Refining a minibinder against a MoaD/ThiS family protein

The target was a MoaD/ThiS family protein from Myxococcia: MRVGFYATLRKIVGTKYVEFPFSEEPALRQVIDAVLLAYPELSDELLDESGEFSHRIHLMVDGRSSKWLPGGLDTVVTTDQTIEFFPAVAGG

The starting design was a 64-residue minibinder: NSEEEEEEEENIKVEILMLKYMTRYMERQPKGPPLKIMRMFIYFLRRGLDGLPEFLEFVKKNVQ

All structures here were predicted, and every verdict on binding was computed from them rather than measured.

The binder lay against the target with its first two helices. On helix 1, Glu8, Glu9 and Glu15 formed salt bridges with a basic patch made of target Arg10, Lys11 and Lys16, while Ile12 and Ile16 covered target Ala7. Binder Leu19 and Met22 joined Ile42 and Leu45 of helix 2 around target Phe86, and the loop between the helices reached target Trp68. Each trial mutated the current lead, the best binder so far.

1. The first trial changed asparagine 11 to glutamate, leucine 19 to threonine and methionine 26 to isoleucine. Asn11 had grazed target Arg10, Leu19 had rested on target Phe86, Pro87 and Val89, and Met26 on target His58 and Met60. Predicted engagement persisted about unchanged, and the starting design stayed. Glu11 paired with target Arg10, perhaps offsetting the reduced packing of Thr19 and Ile26.

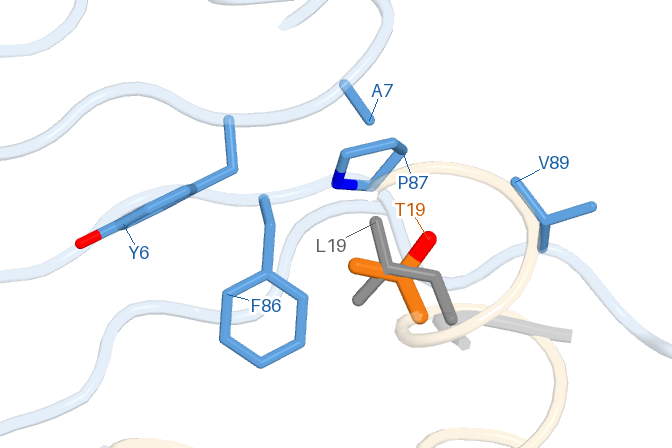
Leucine 19 to threonine, with the old side chain gray, the new one orange, and target Tyr6, Ala7, Phe86, Pro87 and Val89 blue. Dashes in these pictures mark polar contacts in a single prediction; the description keeps to bonds found in a majority of the models.

2. Asparagine 11 went to glutamine, leucine 35 to glutamate and isoleucine 42 to tryptophan. On helix 2, Leu35 had touched target Gly63 and Arg64, and Ile42 target Phe86. Afterward the binder likely bound as before, and the mutations were dropped. In a shifted pose, Trp42 spanned target His58, Met60 and Phe86, possibly compensating as Glu35 lost steady contact.

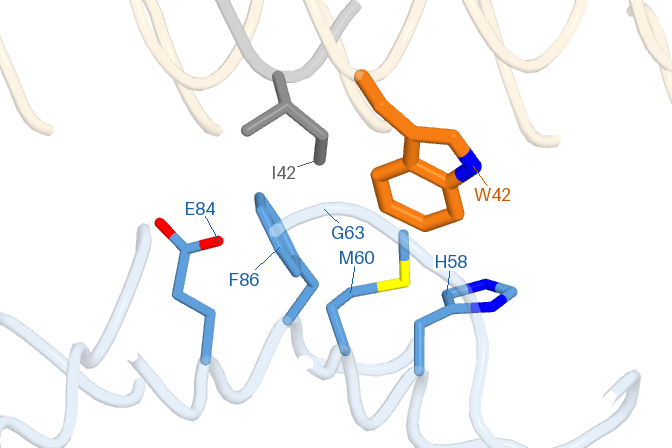
Isoleucine 42 to tryptophan, with target His58, Met60 and Phe86.

3. This trial changed isoleucine 12 to leucine, proline 30 to phenylalanine and arginine 39 to valine. Ile12 had leaned on target Ala7 and Lys11, while Pro30 and Arg39 had brushed target Trp68 and Asp62, respectively. Prediction placed the variant far below the current lead. No reliable pose emerged, so contacts could not explain the loss.

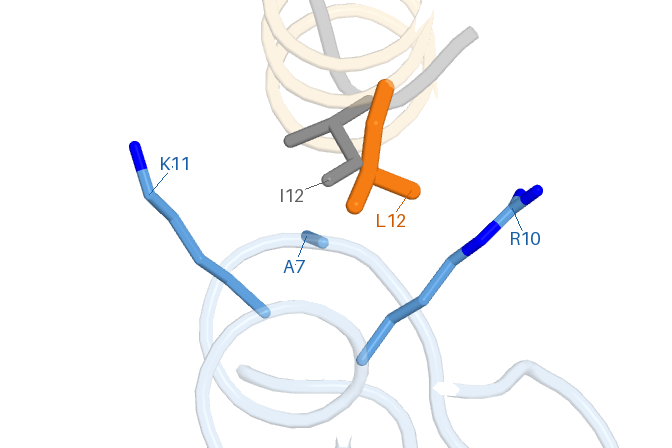
Isoleucine 12 to leucine, overlaid on the earlier pose, with target Ala7, Arg10 and Lys11.

4. Leucine 45 went to valine and arginine 46 to alanine. Leu45 had contacted target Tyr6 and Phe86, and Arg46 had formed a salt bridge with target Glu84. The pair was computed to be strongly unfavorable. Val45 reached only target Tyr6, and Ala46 could form no salt bridge. Either loss may have mattered.

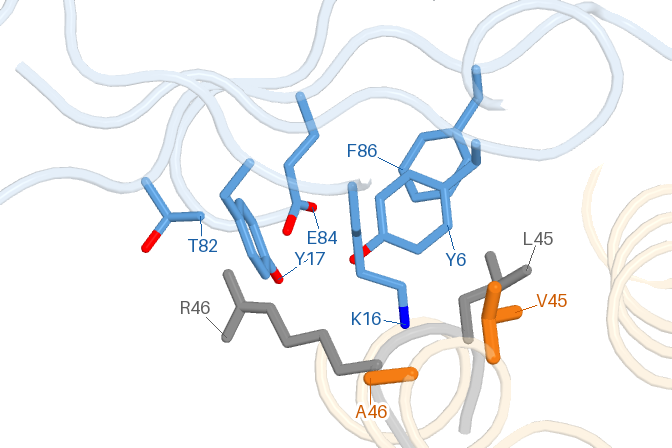
Leucine 45 to valine and arginine 46 to alanine, with target Tyr6, Lys16, Glu84 and Phe86.

5. Next came asparagine 11 to aspartate, leucine 19 to alanine and leucine 45 to alanine. Asn11 had scarcely reached target Arg10, and both leucines had pressed against target Phe86. Predicted engagement intensified, and this became the current lead. Asp11 formed a salt bridge with target Arg10, Ala19 touched only target Val89, and Ala45 kept the leucine's contacts. Binder Thr23 also gained a hydrogen bond to target His58. Smaller side chains may have let the helices settle closer, though the new charge could share the credit.

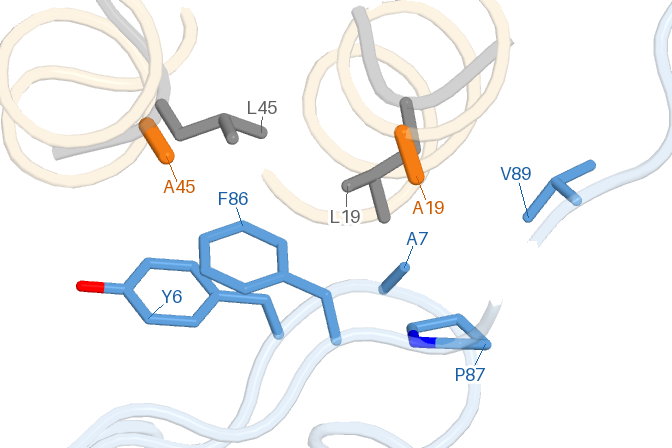
Leucines 19 and 45 to alanine, with target Tyr6, Phe86 and Val89.

6. Alanine 19 went to valine, arginine 39 to tyrosine and isoleucine 42 to glutamate. Ala19 had touched target Val89, Arg39 had hydrogen-bonded to the backbone of target Asp62, and Ile42 had covered target Met60 and Phe86. The resulting binder likely bound far more loosely and could not be placed with confidence. A charge facing that nonpolar patch was one plausible cause.

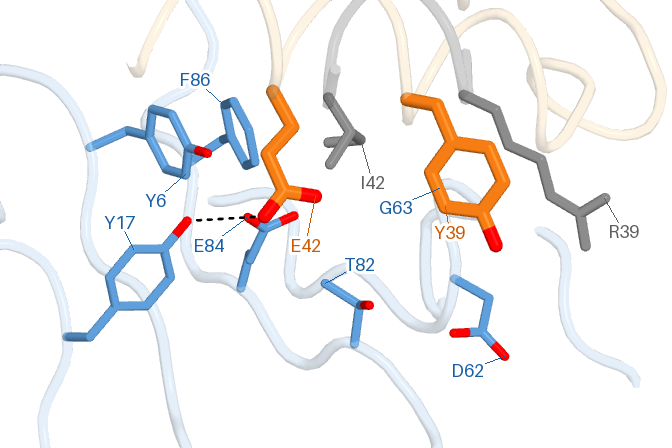
Isoleucine 42 to glutamate and arginine 39 to tyrosine, with target Asp62, Glu84 and Phe86.

7. In the loop, glutamine 29 went to histidine and lysine 31 to glutamate. Gln29 had made no lasting contact, and Lys31 had skimmed target Trp68. Prediction ranked the variant above the current lead, which it replaced. Both new residues only brushed that tryptophan, but the backbone of binder Pro30 gained a hydrogen bond to it, suggesting a better-seated loop.

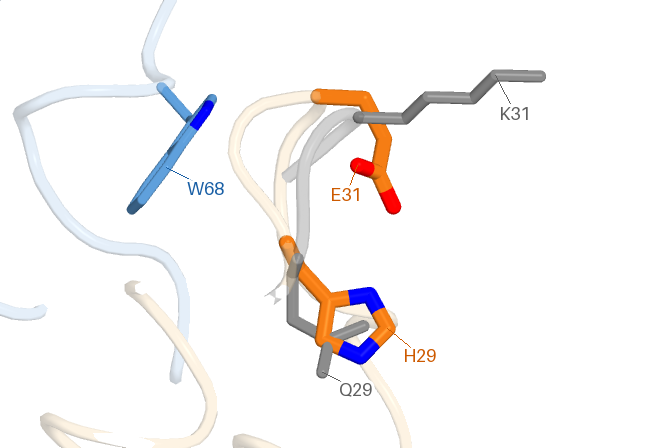
Glutamine 29 to histidine and lysine 31 to glutamate, with target Trp68.

8. This trial changed aspartate 11 to threonine, alanine 19 to isoleucine and alanine 45 to leucine. Asp11 had paired with target Arg10, Ala19 had met target Val89, and Ala45 target Tyr6, Phe86 and Lys16. The combination was modelled as strongly unfavorable. Ile19 touched more of the target, but Thr11 lost the salt bridge, and binder Glu15 and Leu45 lost their bonds to target Lys16. Added bulk may have displaced these polar contacts.

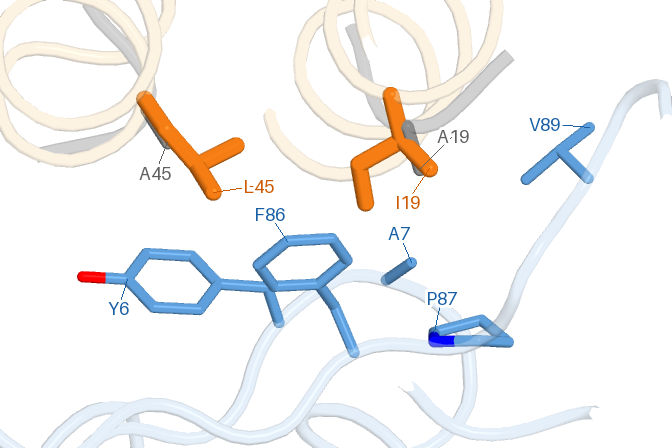
Alanine 19 to isoleucine and alanine 45 to leucine, with target Tyr6, Phe86, Pro87 and Val89.

9. Glutamate 8 went to tyrosine, glutamate 31 to aspartate and arginine 39 to asparagine. Glu8 had grazed target Arg10 and Gly14, Glu31 had grazed target Trp68, and Arg39 had bonded to target Asp62. Predicted engagement waned. Tyr8 lay against target Arg10, but the shorter Asn39 lost the hydrogen bond, which may have outweighed that gain.

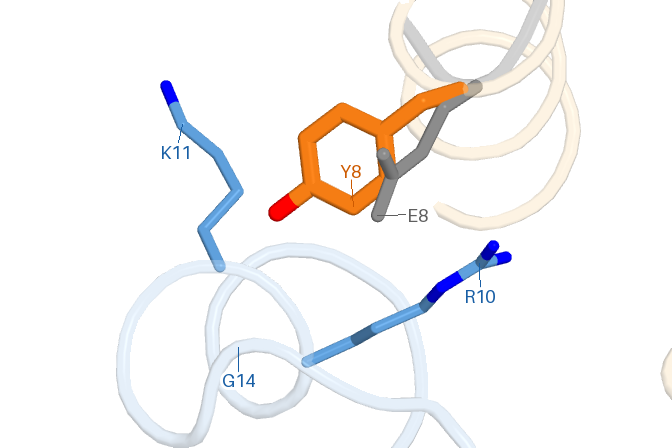
Glutamate 8 to tyrosine, with target Arg10, Lys11 and Gly14.

10. Threonine 23 went to lysine and proline 30 to phenylalanine. Thr23 had hydrogen-bonded to target His58 and the backbone of target Val89, and Pro30 to target Trp68. Afterward the binder likely bound much more loosely, with no dependable pose. Lysine may not have fitted the threonine's niche, although Phe30, also present in trial 3, was suspect too.

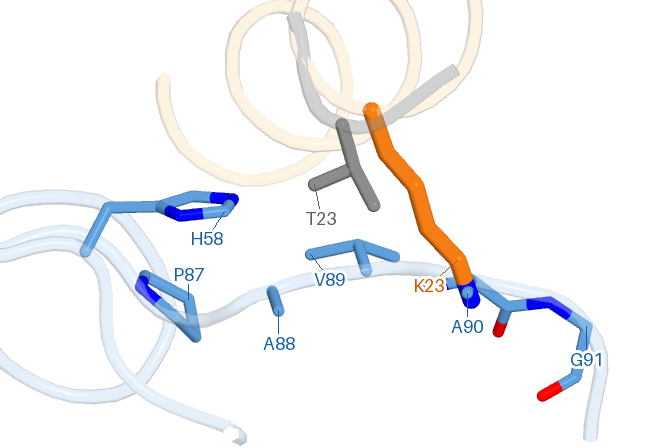
Threonine 23 to lysine, overlaid on the earlier pose, with target His58, Ala88 and Val89.

11. Next came alanine 19 to isoleucine and, on helix 3, leucine 49 to valine and asparagine 62 to tyrosine. Only Ala19 had made steady contact, with target Val89. Prediction put the variant below the current lead. Ile19 also reached target Phe86 and Pro87, but binder Ile16, Met22 and Thr23 lost some earlier packing. With the helix 3 positions still off the interface, crowding at 19 seemed the likeliest cause.

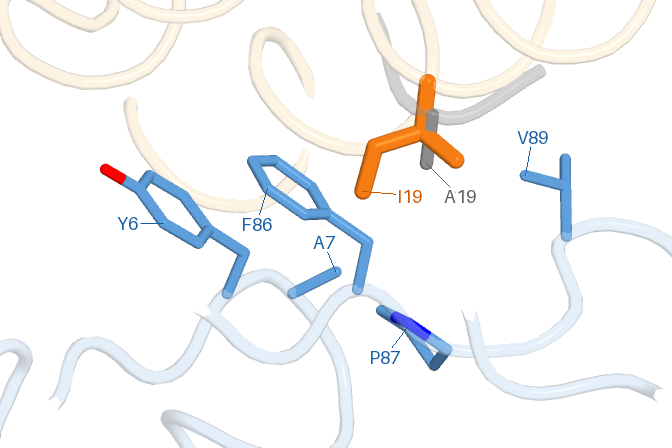
Alanine 19 to isoleucine, with target Phe86, Pro87 and Val89.

12. Lysine 36 went to arginine and isoleucine 42 to valine. Lys36 had lacked a steady partner, while Ile42 had covered target Met60 and Phe86. The pair had little computed effect and was not kept. Arg36 stayed free and Val42 retained target Phe86, suggesting that a smaller nonpolar residue sufficed.

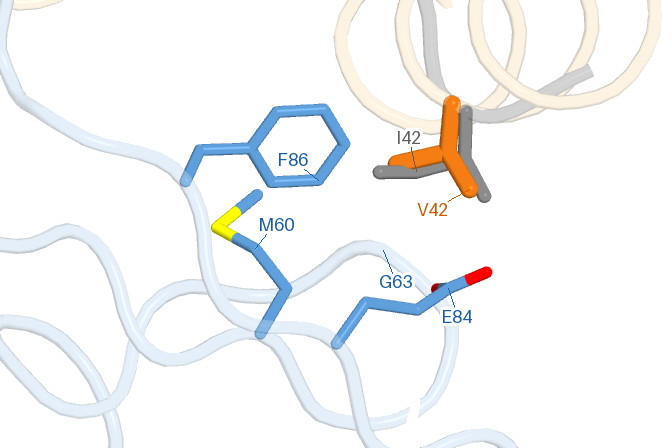
Isoleucine 42 to valine, with target Met60 and Phe86.

13. This trial changed aspartate 11 to glutamate, isoleucine 12 to aspartate and arginine 39 to asparagine. Asp11 had paired with target Arg10, Ile12 had nestled among target Ala7, Arg10 and Lys11, and Arg39 had bonded to target Asp62. Predicted engagement waned sharply. Asp12 took over the salt bridge, but packing at binder positions 12 and 16 vanished, as did the hydrogen bond from 39. A relocated charge pair apparently could not make up for them.

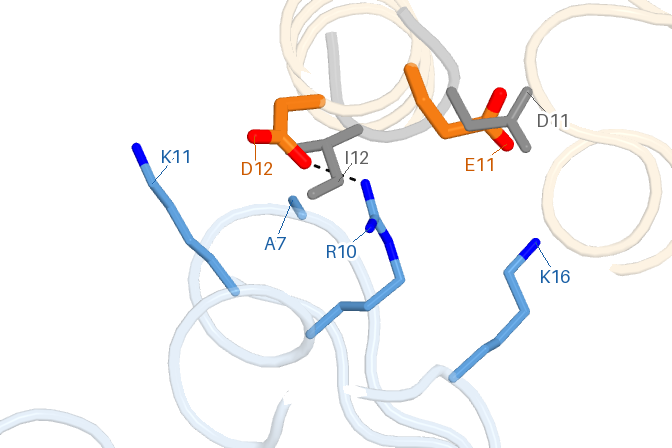
Aspartate 11 to glutamate and isoleucine 12 to aspartate, with target Ala7, Arg10, Lys11 and Lys16.

14. Methionine 26 went to histidine, glutamate 31 to tyrosine and isoleucine 42 to arginine. Met26 had rested on target His58 and Trp68, Glu31 had brushed the latter, and Ile42 had covered target Met60 and Phe86. The binder then likely bound far more loosely, and its pose was uncertain. Together with trial 6, this suggested that neither charge suited position 42, though neither was tested alone.

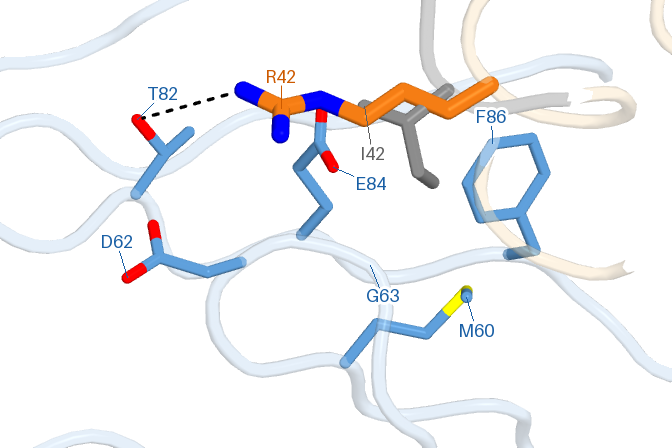
Isoleucine 42 to arginine, with target Met60, Glu84 and Phe86.

15. Aspartate 11 went to glutamine, isoleucine 12 to valine and methionine 22 to alanine. Asp11 and Ile12 had engaged the target's basic patch, and Met22 target His58 and Phe86. Prediction placed the variant below the current lead. Gln11 lost the salt bridge, Val12 kept only target Ala7, and Ala22 fell out of contact, so each mutation may have contributed.

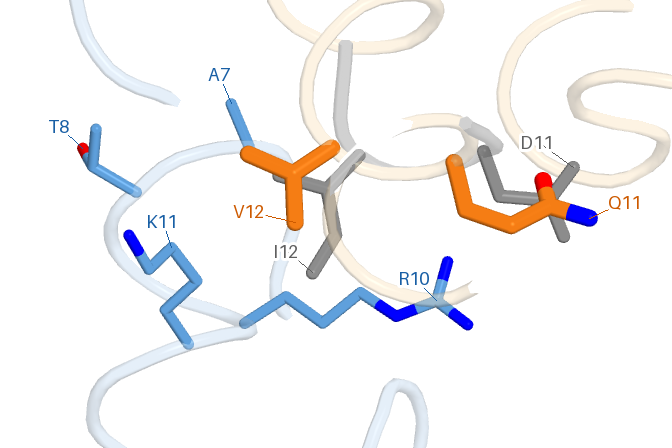
Aspartate 11 to glutamine and isoleucine 12 to valine, with target Ala7, Arg10 and Lys11.

16. Early in helix 1, glutamate 6 went to leucine, glutamate 7 to lysine and glutamate 10 to leucine. None had touched the target steadily. The set was computed to be favorable and was kept. The new residues made no lasting contact either, leaving the gain unexplained by the interface. Less repulsion within this glutamate-rich stretch may have steadied the helix.

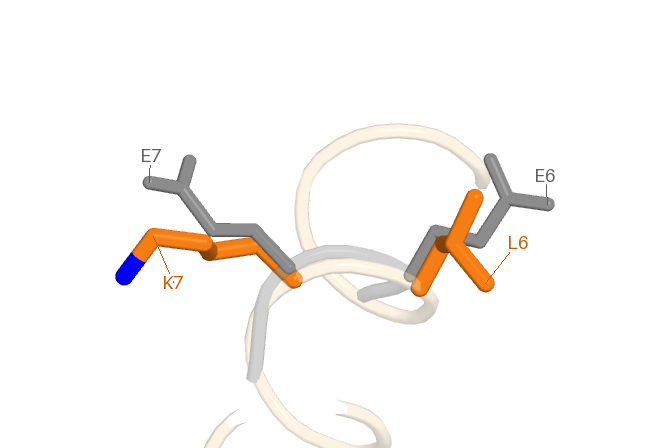
Glutamate 6 to leucine and glutamate 7 to lysine, with no target residue near enough to draw.

The best design combined trials 5, 7 and 16 and was predicted to bind far better than the start, with a confidently modelled interface: NSEEELKEELDIKVEILMAKYMTRYMERHPEGPPLKIMRMFIYFARRGLDGLPEFLEFVKKNVQ

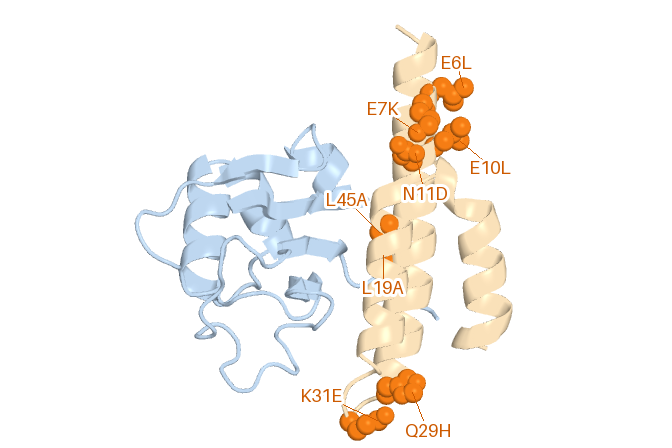
The final complex, with the target pale blue, the binder pale orange and side chains that differ from the start as orange spheres.

At the target's basic patch, the predictions favored aspartate at binder position 11 and isoleucine at 12, alongside the unchanged Glu15 and Ile16. Across target Tyr6, Phe86 and Val89, they favored small alanines at 19 and 45, with methionine at 22 and an uncharged, hydrophobic residue at 42. The preferred polar links ran from binder Thr23 to target His58 and Val89, from the Pro30 backbone to target Trp68, from Arg39 to the backbone of target Asp62, and from Arg46 to target Glu84.

Predicted binding suffered in variants that enlarged Ala19, put a charge at 42, or replaced binder Ile12, Thr23, Pro30, Arg39 or Arg46. Because mutations always came in groups, each of these preferences remains an inference.